Mutating a minibinder against a TPR repeat protein

The starting design is an 84-residue minibinder modelled on a TPR repeat protein from Crocosphaera watsonii, possibly one domain of a longer chain. Every structure and outcome here is computed, and none is measured.

Target sequence: MGLGLNYHEMQQSSTALEYYQEALPIAQQSGDRRVVGAALNNMGASYQSLGQYQEALTYYERALPITQQVDKPADIAKTLNNIGEINSIIGEQDNALQYYQEALYMAQKVGDPLLEQKILNNIAQIGD

Starting design: PKKEFLAILKRALEATKSAEPDSPEFNAASVRFAAIFNLAALLFASDDDDEEDEEDFEELTKMASKFIKLDPDLDFDKYKFPIN

Predicted starting complex, target first:
């Protein structure tokens, strides 16, 4: 159930979001796409924890092409999985499955069984 | 950009040191440090790092060591490219 977020976790997510908003232009000035992609993905995660799913989706979708340009399969898998989760939450189950399947492909390229298992669990929960 | 992240981290570290443990100010400063530290660590881990940045990297690691002593319960991994 998504109703169990406690006040502490919401406060931490709101606080982190404020500082990522400060950090993002600095990250962009660095020219390091890994840092920009991480900042955008983490902002998406913060919005998701606050239940602001459309904002989360916007930031994850901005992160995705950057993480793909960096070509780090683990980060690509995580961003794809997170987009899949938002699509599942908002009722777009076909989109969710598509994103999860792409994330799984990338996780298998990494060879990270915990990442793979997390994504497989998410796929199994589609329609719950 | 490295210097700017270090400045943010210095301020967050000092705010954490100055605040009463578990106060709202302490918790906010701790979250700020953890969130920004993971971005800074990525930047310093770049293959494009000049060796002239060795002093700044040492400063980053010293701040991390000091921060862990101030807030040992904060989960840094929560702010490192999360998957949900």
């Amino acid at each position: 159930m998504g109703l169990g977020l406690n006040y502490h976790e919401m406060q931490q997510s709101s606080t982190a979001l404020e500082y990522y908003q400060e950090a993002l232009p600095i990250a962009q000035q660095s020219g390091d796409r890994r840092v920009v992609g991480a900042a955008l993905n983490n902002m998406g995660a913060s919005y998701q924890s606050l239940g602001q799913y459309q904002e989360a989706l916007t930031y994850y979708e901005r992160a995705l092409p950057i993480t793909q340009q960096v070509d780090k399969p683990a980060d690509i898998a995580k961003t794809l999985n997170n987009i899949g989760e938002i699509n599942s939450i908002i009722g777009e189950q076909d989109n969710a499955l598509q994103y999860y399947q792409e994330a799984l492909y990338m996780a298998q390229k990494v060879g990270d069984p915990l990442l793979e298992q997390k994504i497989l669990n998410n796929i199994a929960q589609i329609g719950d | 950009p490295k210097k700017e992240f270090l400045a943010i981290l210095k301020r967050a570290l000092e705010a954490t040191k100055s605040a009463e443990p578990d106060s709202p100010e302490f918790n906010a400063a701790s979250v700020r440090f953890a969130a920004i530290f993971n971005l800074a660590a990525l930047l310093f881990a770049s293959d494009d790092d000049d060796e002239e940045d060795e002093e700044d990297f040492e400063e980053l690691t010293k701040m991390a060591s000091k921060f862990i002593k101030l807030d040992p319960d904060l989960d840094f991994d929560k702010y490192k490219f999360p998957i949900n």

The binder's P1, E4 and F5, at the head of helix 1, rest around target I26, A27 and S30. Helix 2 runs along the target's helices, from V31 near target A16 to L43 near target D32. The C-terminal loop, binder K78 to N84, hydrogen-bonds through its backbone to target N41, N42, N82 and K118. All mutations are in the binder, and each mutant is made from and compared with the current lead, initially the starting design.

With I36L and F81Y, predicted affinity is lower. In helix 2, leucine touches target Y19 as isoleucine did. In the loop, tyrosine keeps most of phenylalanine's packing and hydrogen-bonds to target T67 and T79. Burying a hydroxyl may cost more than those bonds return, though either mutation could be responsible.

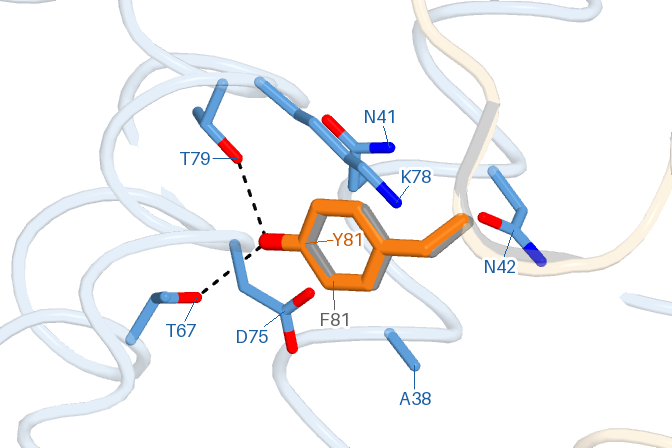
F81Y beside target A38, N41, T67 and T79, with the old side chain gray, the new one orange and target residues blue. Only one of the repeated predictions is pictured each time, with dashes for its possible hydrogen bonds; some don't hold up in repeat predictions, and the text doesn't count them.

The L43G and P82A mutant is expected to be a stronger binder. Glycine gives up leucine's packing on target S30, D32 and V35. Alanine loses proline's side-chain contacts, but backbone bonds to target N42 appear from both A82 and binder K80. Freeing the loop from proline's ring may help it meet the asparagines, although the two effects are not separated. Both mutations enter the current lead.

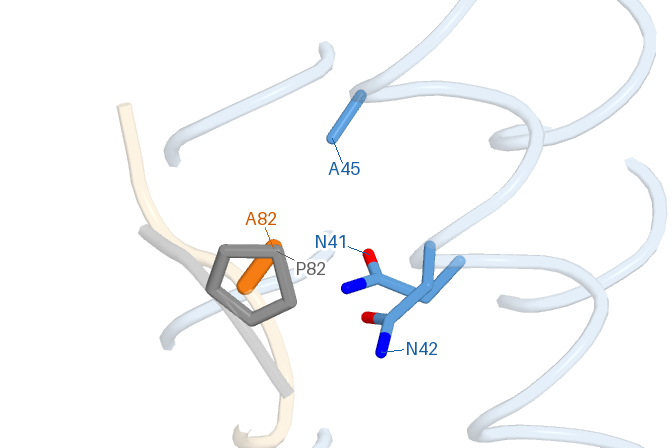
P82A with target N41, N42 and A45.

L39Q is computed to be strongly unfavorable. This helix 2 leucine sits among target Y20, V35, A38 and A39, and with glutamine the complex cannot be placed reliably. A polar amide probably suits this largely nonpolar pocket poorly.

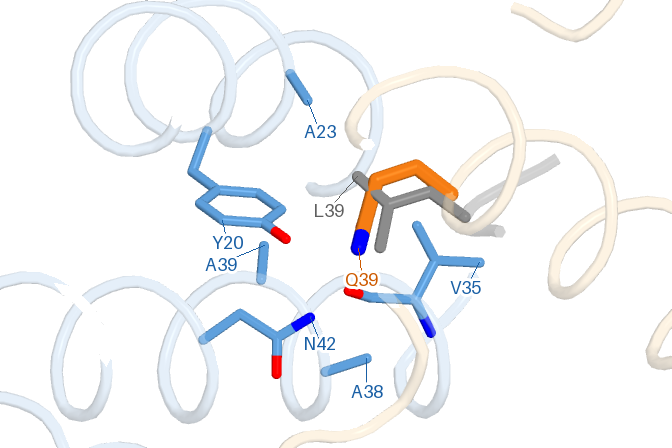
L39Q with target Y20, V35, A38 and A39.

For V31F with R32Q, predicted affinity is much lower. In helix 2, phenylalanine keeps valine's contacts with target Q12 and A16 but loses T15. Glutamine stays on target Y19 and gives up the salt bridge to E22, which binder R11 takes over. The ring may be too bulky here, but that is not tested alone.

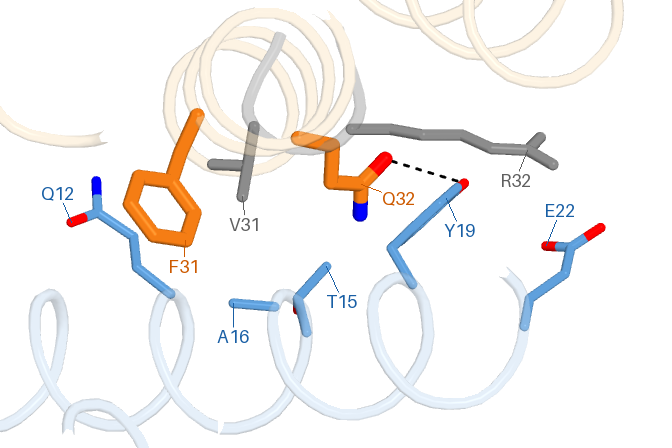
V31F and R32Q with target Q12, T15, A16, Y19 and E22.

F81I and A82P give what is expected to be a weaker binder. Phenylalanine spans target A38, N41, T67, D75 and K78, whereas isoleucine reaches only A38. Proline loses all three backbone bonds at position 82, and binder K80 and N84 each lose one. The starting design's proline made two such bonds, so losing the ring may contribute to unseating the loop.

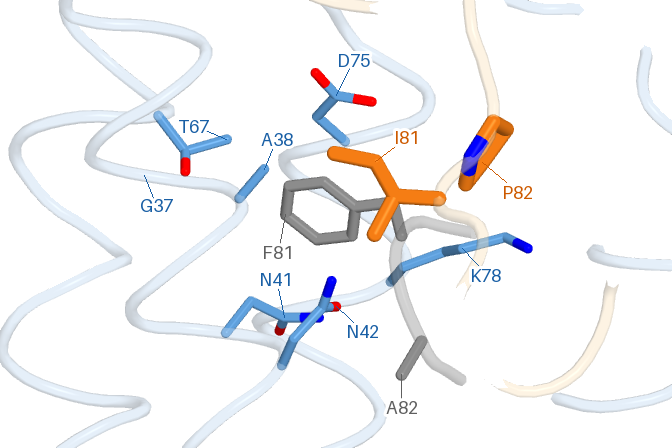
F81I and A82P with target A38, N41, N42, T67 and K78.

On L39W, predicted affinity falls sharply. Tryptophan still meets target Y20, V35 and A39, but trades A38 for A23, which binder F5 no longer touches. The pocket seems to select for size and shape as well as hydrophobicity.

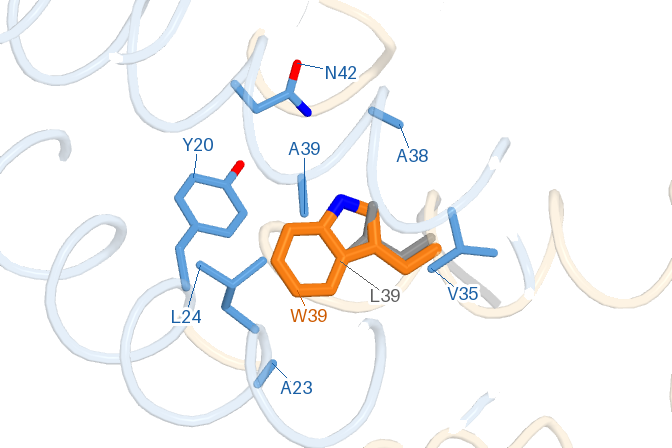
L39W with target Y20, A23, V35, A38 and A39.

P1F with R32A is computed to be unfavorable. At the N-terminus, phenylalanine adds target I26 to proline's contact with S30. Alanine stays on target Y19, leaving E22 to binder R11, while binder V31 slips off target T15 and A16. That loosening of helix 2 may outweigh the new packing.

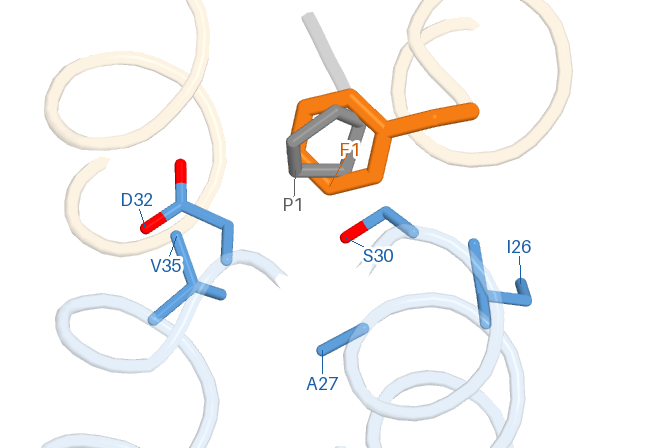
P1F with target I26, A27 and S30.

R32M leaves predicted affinity about the same. Methionine lies on target Y19 as arginine did, and binder R11 again pairs with target E22. Arginine's salt bridge appears replaceable, at least when a long side chain still covers the tyrosine. The current lead keeps R32.

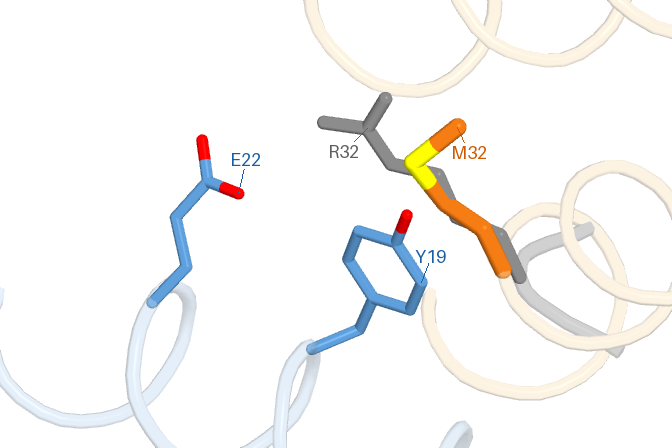
R32M with target Y19 and E22.

The F5L and A82M mutant is expected to be a much weaker binder. In helix 1, phenylalanine bridges target A23, I26 and V35, while leucine reaches only I26. Methionine preserves the loop's backbone bonds at position 82 and adds packing on target N42 and A45.

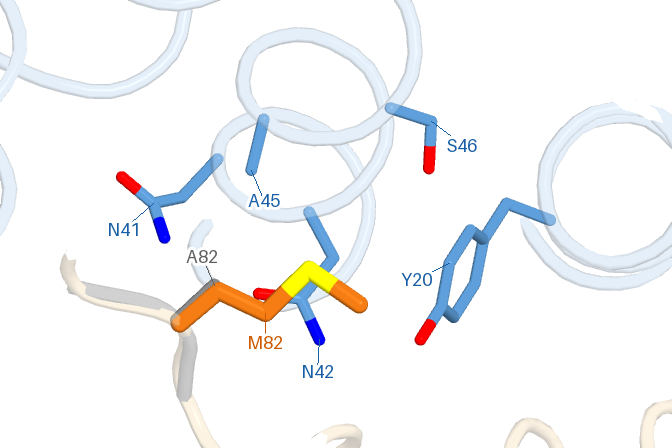
A82M with target Y20, N41, N42 and A45.

A82M alone is computed to be roughly neutral and is not kept. Methionine retains alanine's backbone bonds and gains packing on target Y20, N42 and A45, while binder K80 loses its bond to target N42. This points to F5L as the source of the previous loss, probably because leucine cannot span the ring's patch.

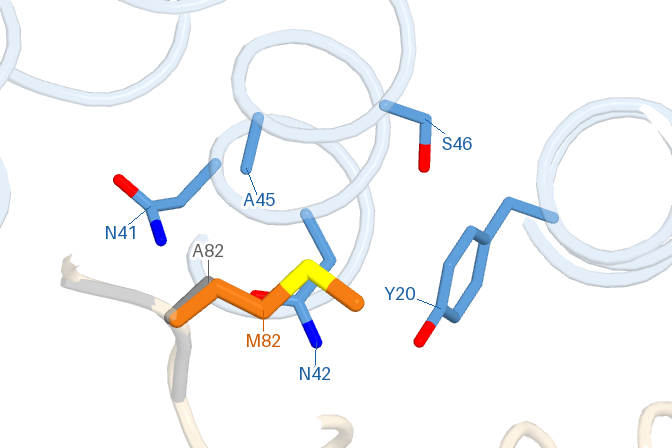
A82M on its own, with target Y20, N42, A45 and S46.

With V31P and L42F, predicted affinity is far lower, and no dependable binding mode emerges. Valine had rested on target Q12, T15 and A16, while leucine only grazed target R34, V35 and A38. Proline could distort helix 2, or phenylalanine could crowd the interface, and the contacts cannot tell which.

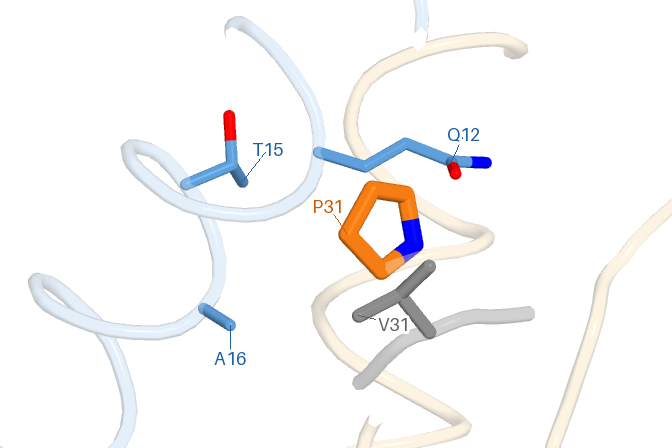
V31P with target Q12, T15 and A16.

A35V is computed to be strongly favorable. Alanine, in helix 2, touches only target Y20, whereas valine reaches A16, Y19 and Y20. Its two extra methyl groups probably fill a gap beside the tyrosines and bury more nonpolar surface. The mutation joins the current lead.

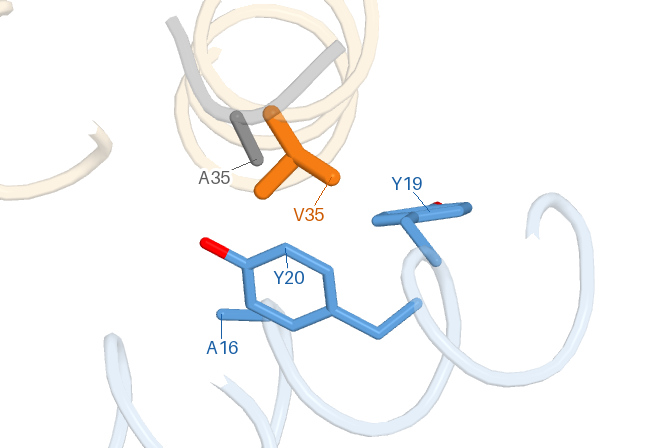
A35V with target A16, Y19 and Y20.

After I83S, predicted affinity is essentially unchanged. Isoleucine packs on target K78, N81 and K118, and serine keeps only K78. Contacts of this loop side chain with long polar residues seem to add little. The current lead retains I83.

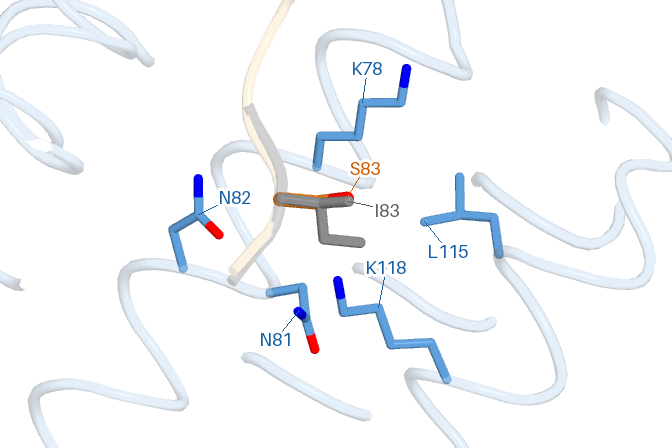
I83S with target K78, N81 and K118.

F81K makes for an expected binder that is far weaker. Lysine holds none of phenylalanine's contacts. Binder Y79 and K80 also lose their backbone bonds to target N42, and binder K78 its bond to target Q12. The ring appears to anchor the surrounding loop, a job that a flexible, charged chain does poorly.

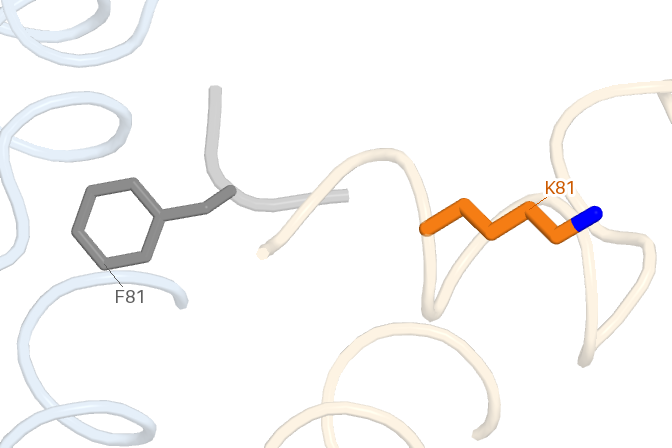
F81K, with the old binder overlaid on the new pose and no target residue near enough to draw.

L39I with K78N is computed to be highly unfavorable. Isoleucine keeps only target Y20 of leucine's four partners, and binder F5 loses target V35. In the loop, asparagine drops lysine's hydrogen bond to target Q12. Branching close to the backbone may fit the pocket badly, consistent with the other mutations at 39, though K78N could contribute.

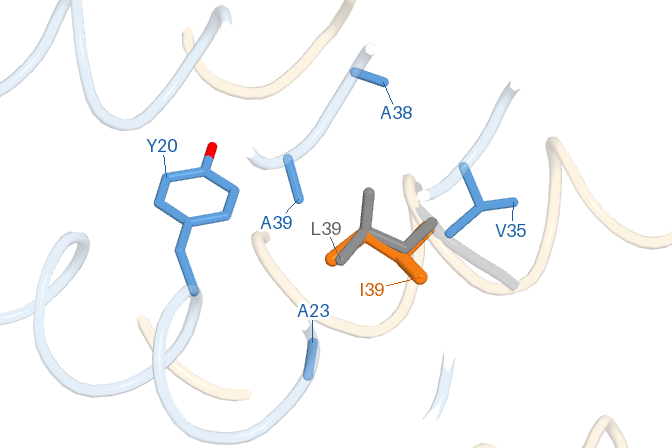
L39I with target Y20, V35, A38 and A39.

For D22G with I36Y, predicted affinity is higher. Loop position 22 has no lasting target contact before or after. At 36, isoleucine only brushes target Y19 and A23, while tyrosine packs on target E22 and A23 and hydrogen-bonds to E22 and the A23 backbone. Binder K78 loses its bond to target Q12. Tyrosine's new contacts are a plausible explanation, but glycine may act indirectly. Both mutations are carried into the current lead.

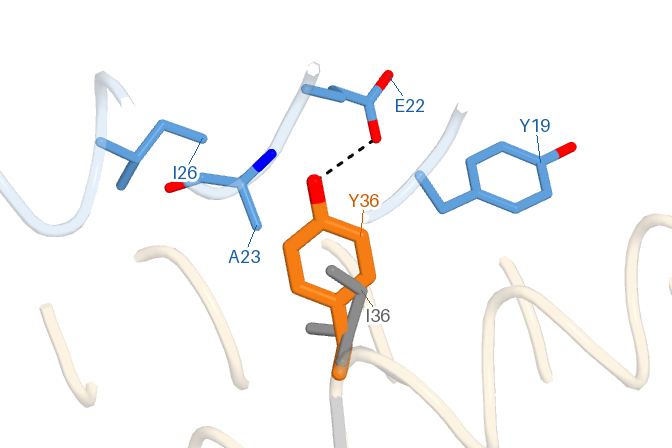
I36Y with target Y19, E22, A23 and I26.

The P1V and V31F mutant is expected to be a far weaker binder. At the N-terminus, valine adds target I26 and A27 to proline's S30 and D32. Phenylalanine adds target Q12 and Y19 to T15 and A16. However, binder Y36 stops packing on target E22, and binder L39 on target A38. A ring at 31 may lever helix 2 out of place, since both mutants carrying it fare poorly, but neither isolates it.

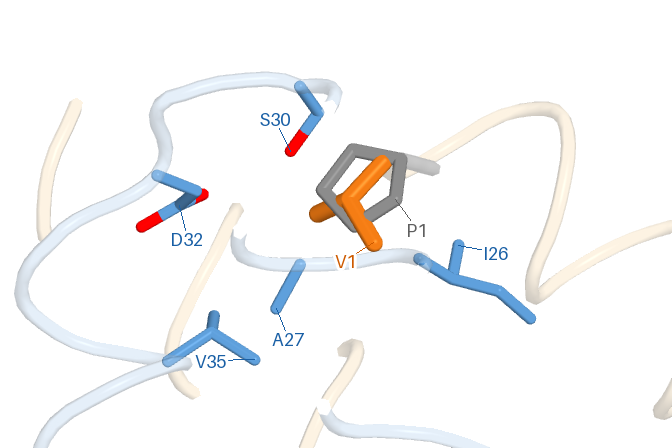
P1V with target I26, A27, S30 and D32.

With R32Y and G43E, predicted affinity drops steeply. Tyrosine stays on target Y19 and replaces the E22 salt bridge with a hydrogen bond. Where glycine hardly met the target, glutamate presses on target V35 and D32, bringing two negative charges together. Repulsion is a plausible cause, given that position 32 tolerates methionine, but tyrosine may share the blame.

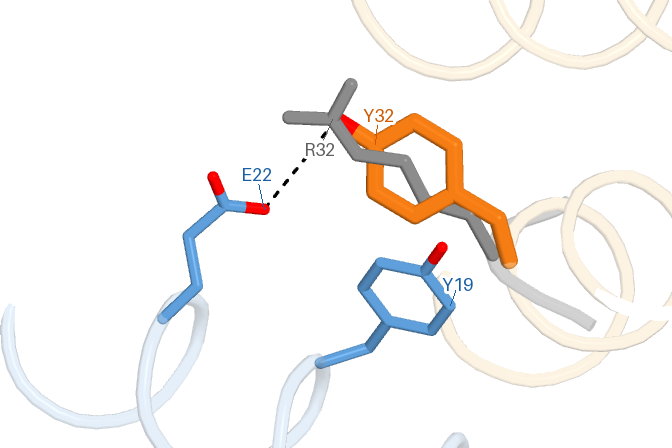
R32Y with target Y19 and E22.

The best design overall carries D22G, A35V, I36Y, L43G and P82A. Its modelled interface is confident, and its predicted affinity is much higher than the starting design's.

Final design: PKKEFLAILKRALEATKSAEPGSPEFNAASVRFAVYFNLAALGFASDDDDEEDEEDFEELTKMASKFIKLDPDLDFDKYKFAIN

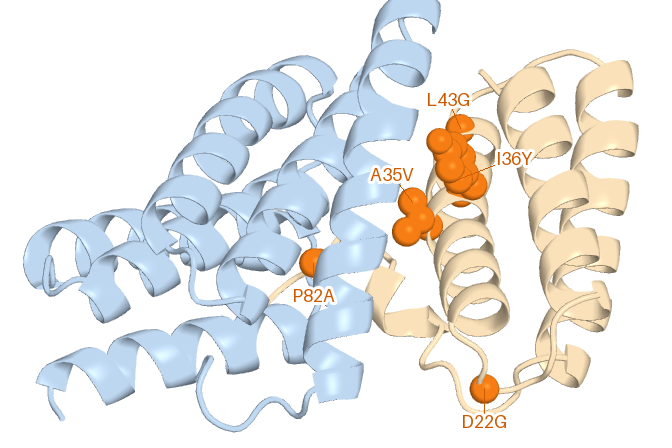
The final complex, with the target pale blue, the binder pale orange and side chains that differ from the start as orange spheres.

The predictions favor a closely fitted nonpolar core on the binder: leucine at 39 in the pocket of target Y20, V35, A38 and A39, valine at 35 against target A16, Y19 and Y20, and phenylalanine at 5 across target A23, I26 and V35. In the loop they favor phenylalanine at 81 as an anchor, with alanine or methionine at 82 and a backbone able to bond to target N41, N42 and N82. Tyrosine at 36, facing target E22 and A23, and glycine at 43 are also favored, each as part of a pair of mutations. Binder positions 32 and 83 allow some variation.

The predictions argue against polar or oversized side chains at 39, a smaller one at 5, and lysine at 81. Evidence from paired mutations also warns against isoleucine at 39, isoleucine or tyrosine at 81, phenylalanine or proline at 31, and a negative charge at 43 beside target D32. Added contacts do not reliably raise predicted affinity, especially when established ones are lost.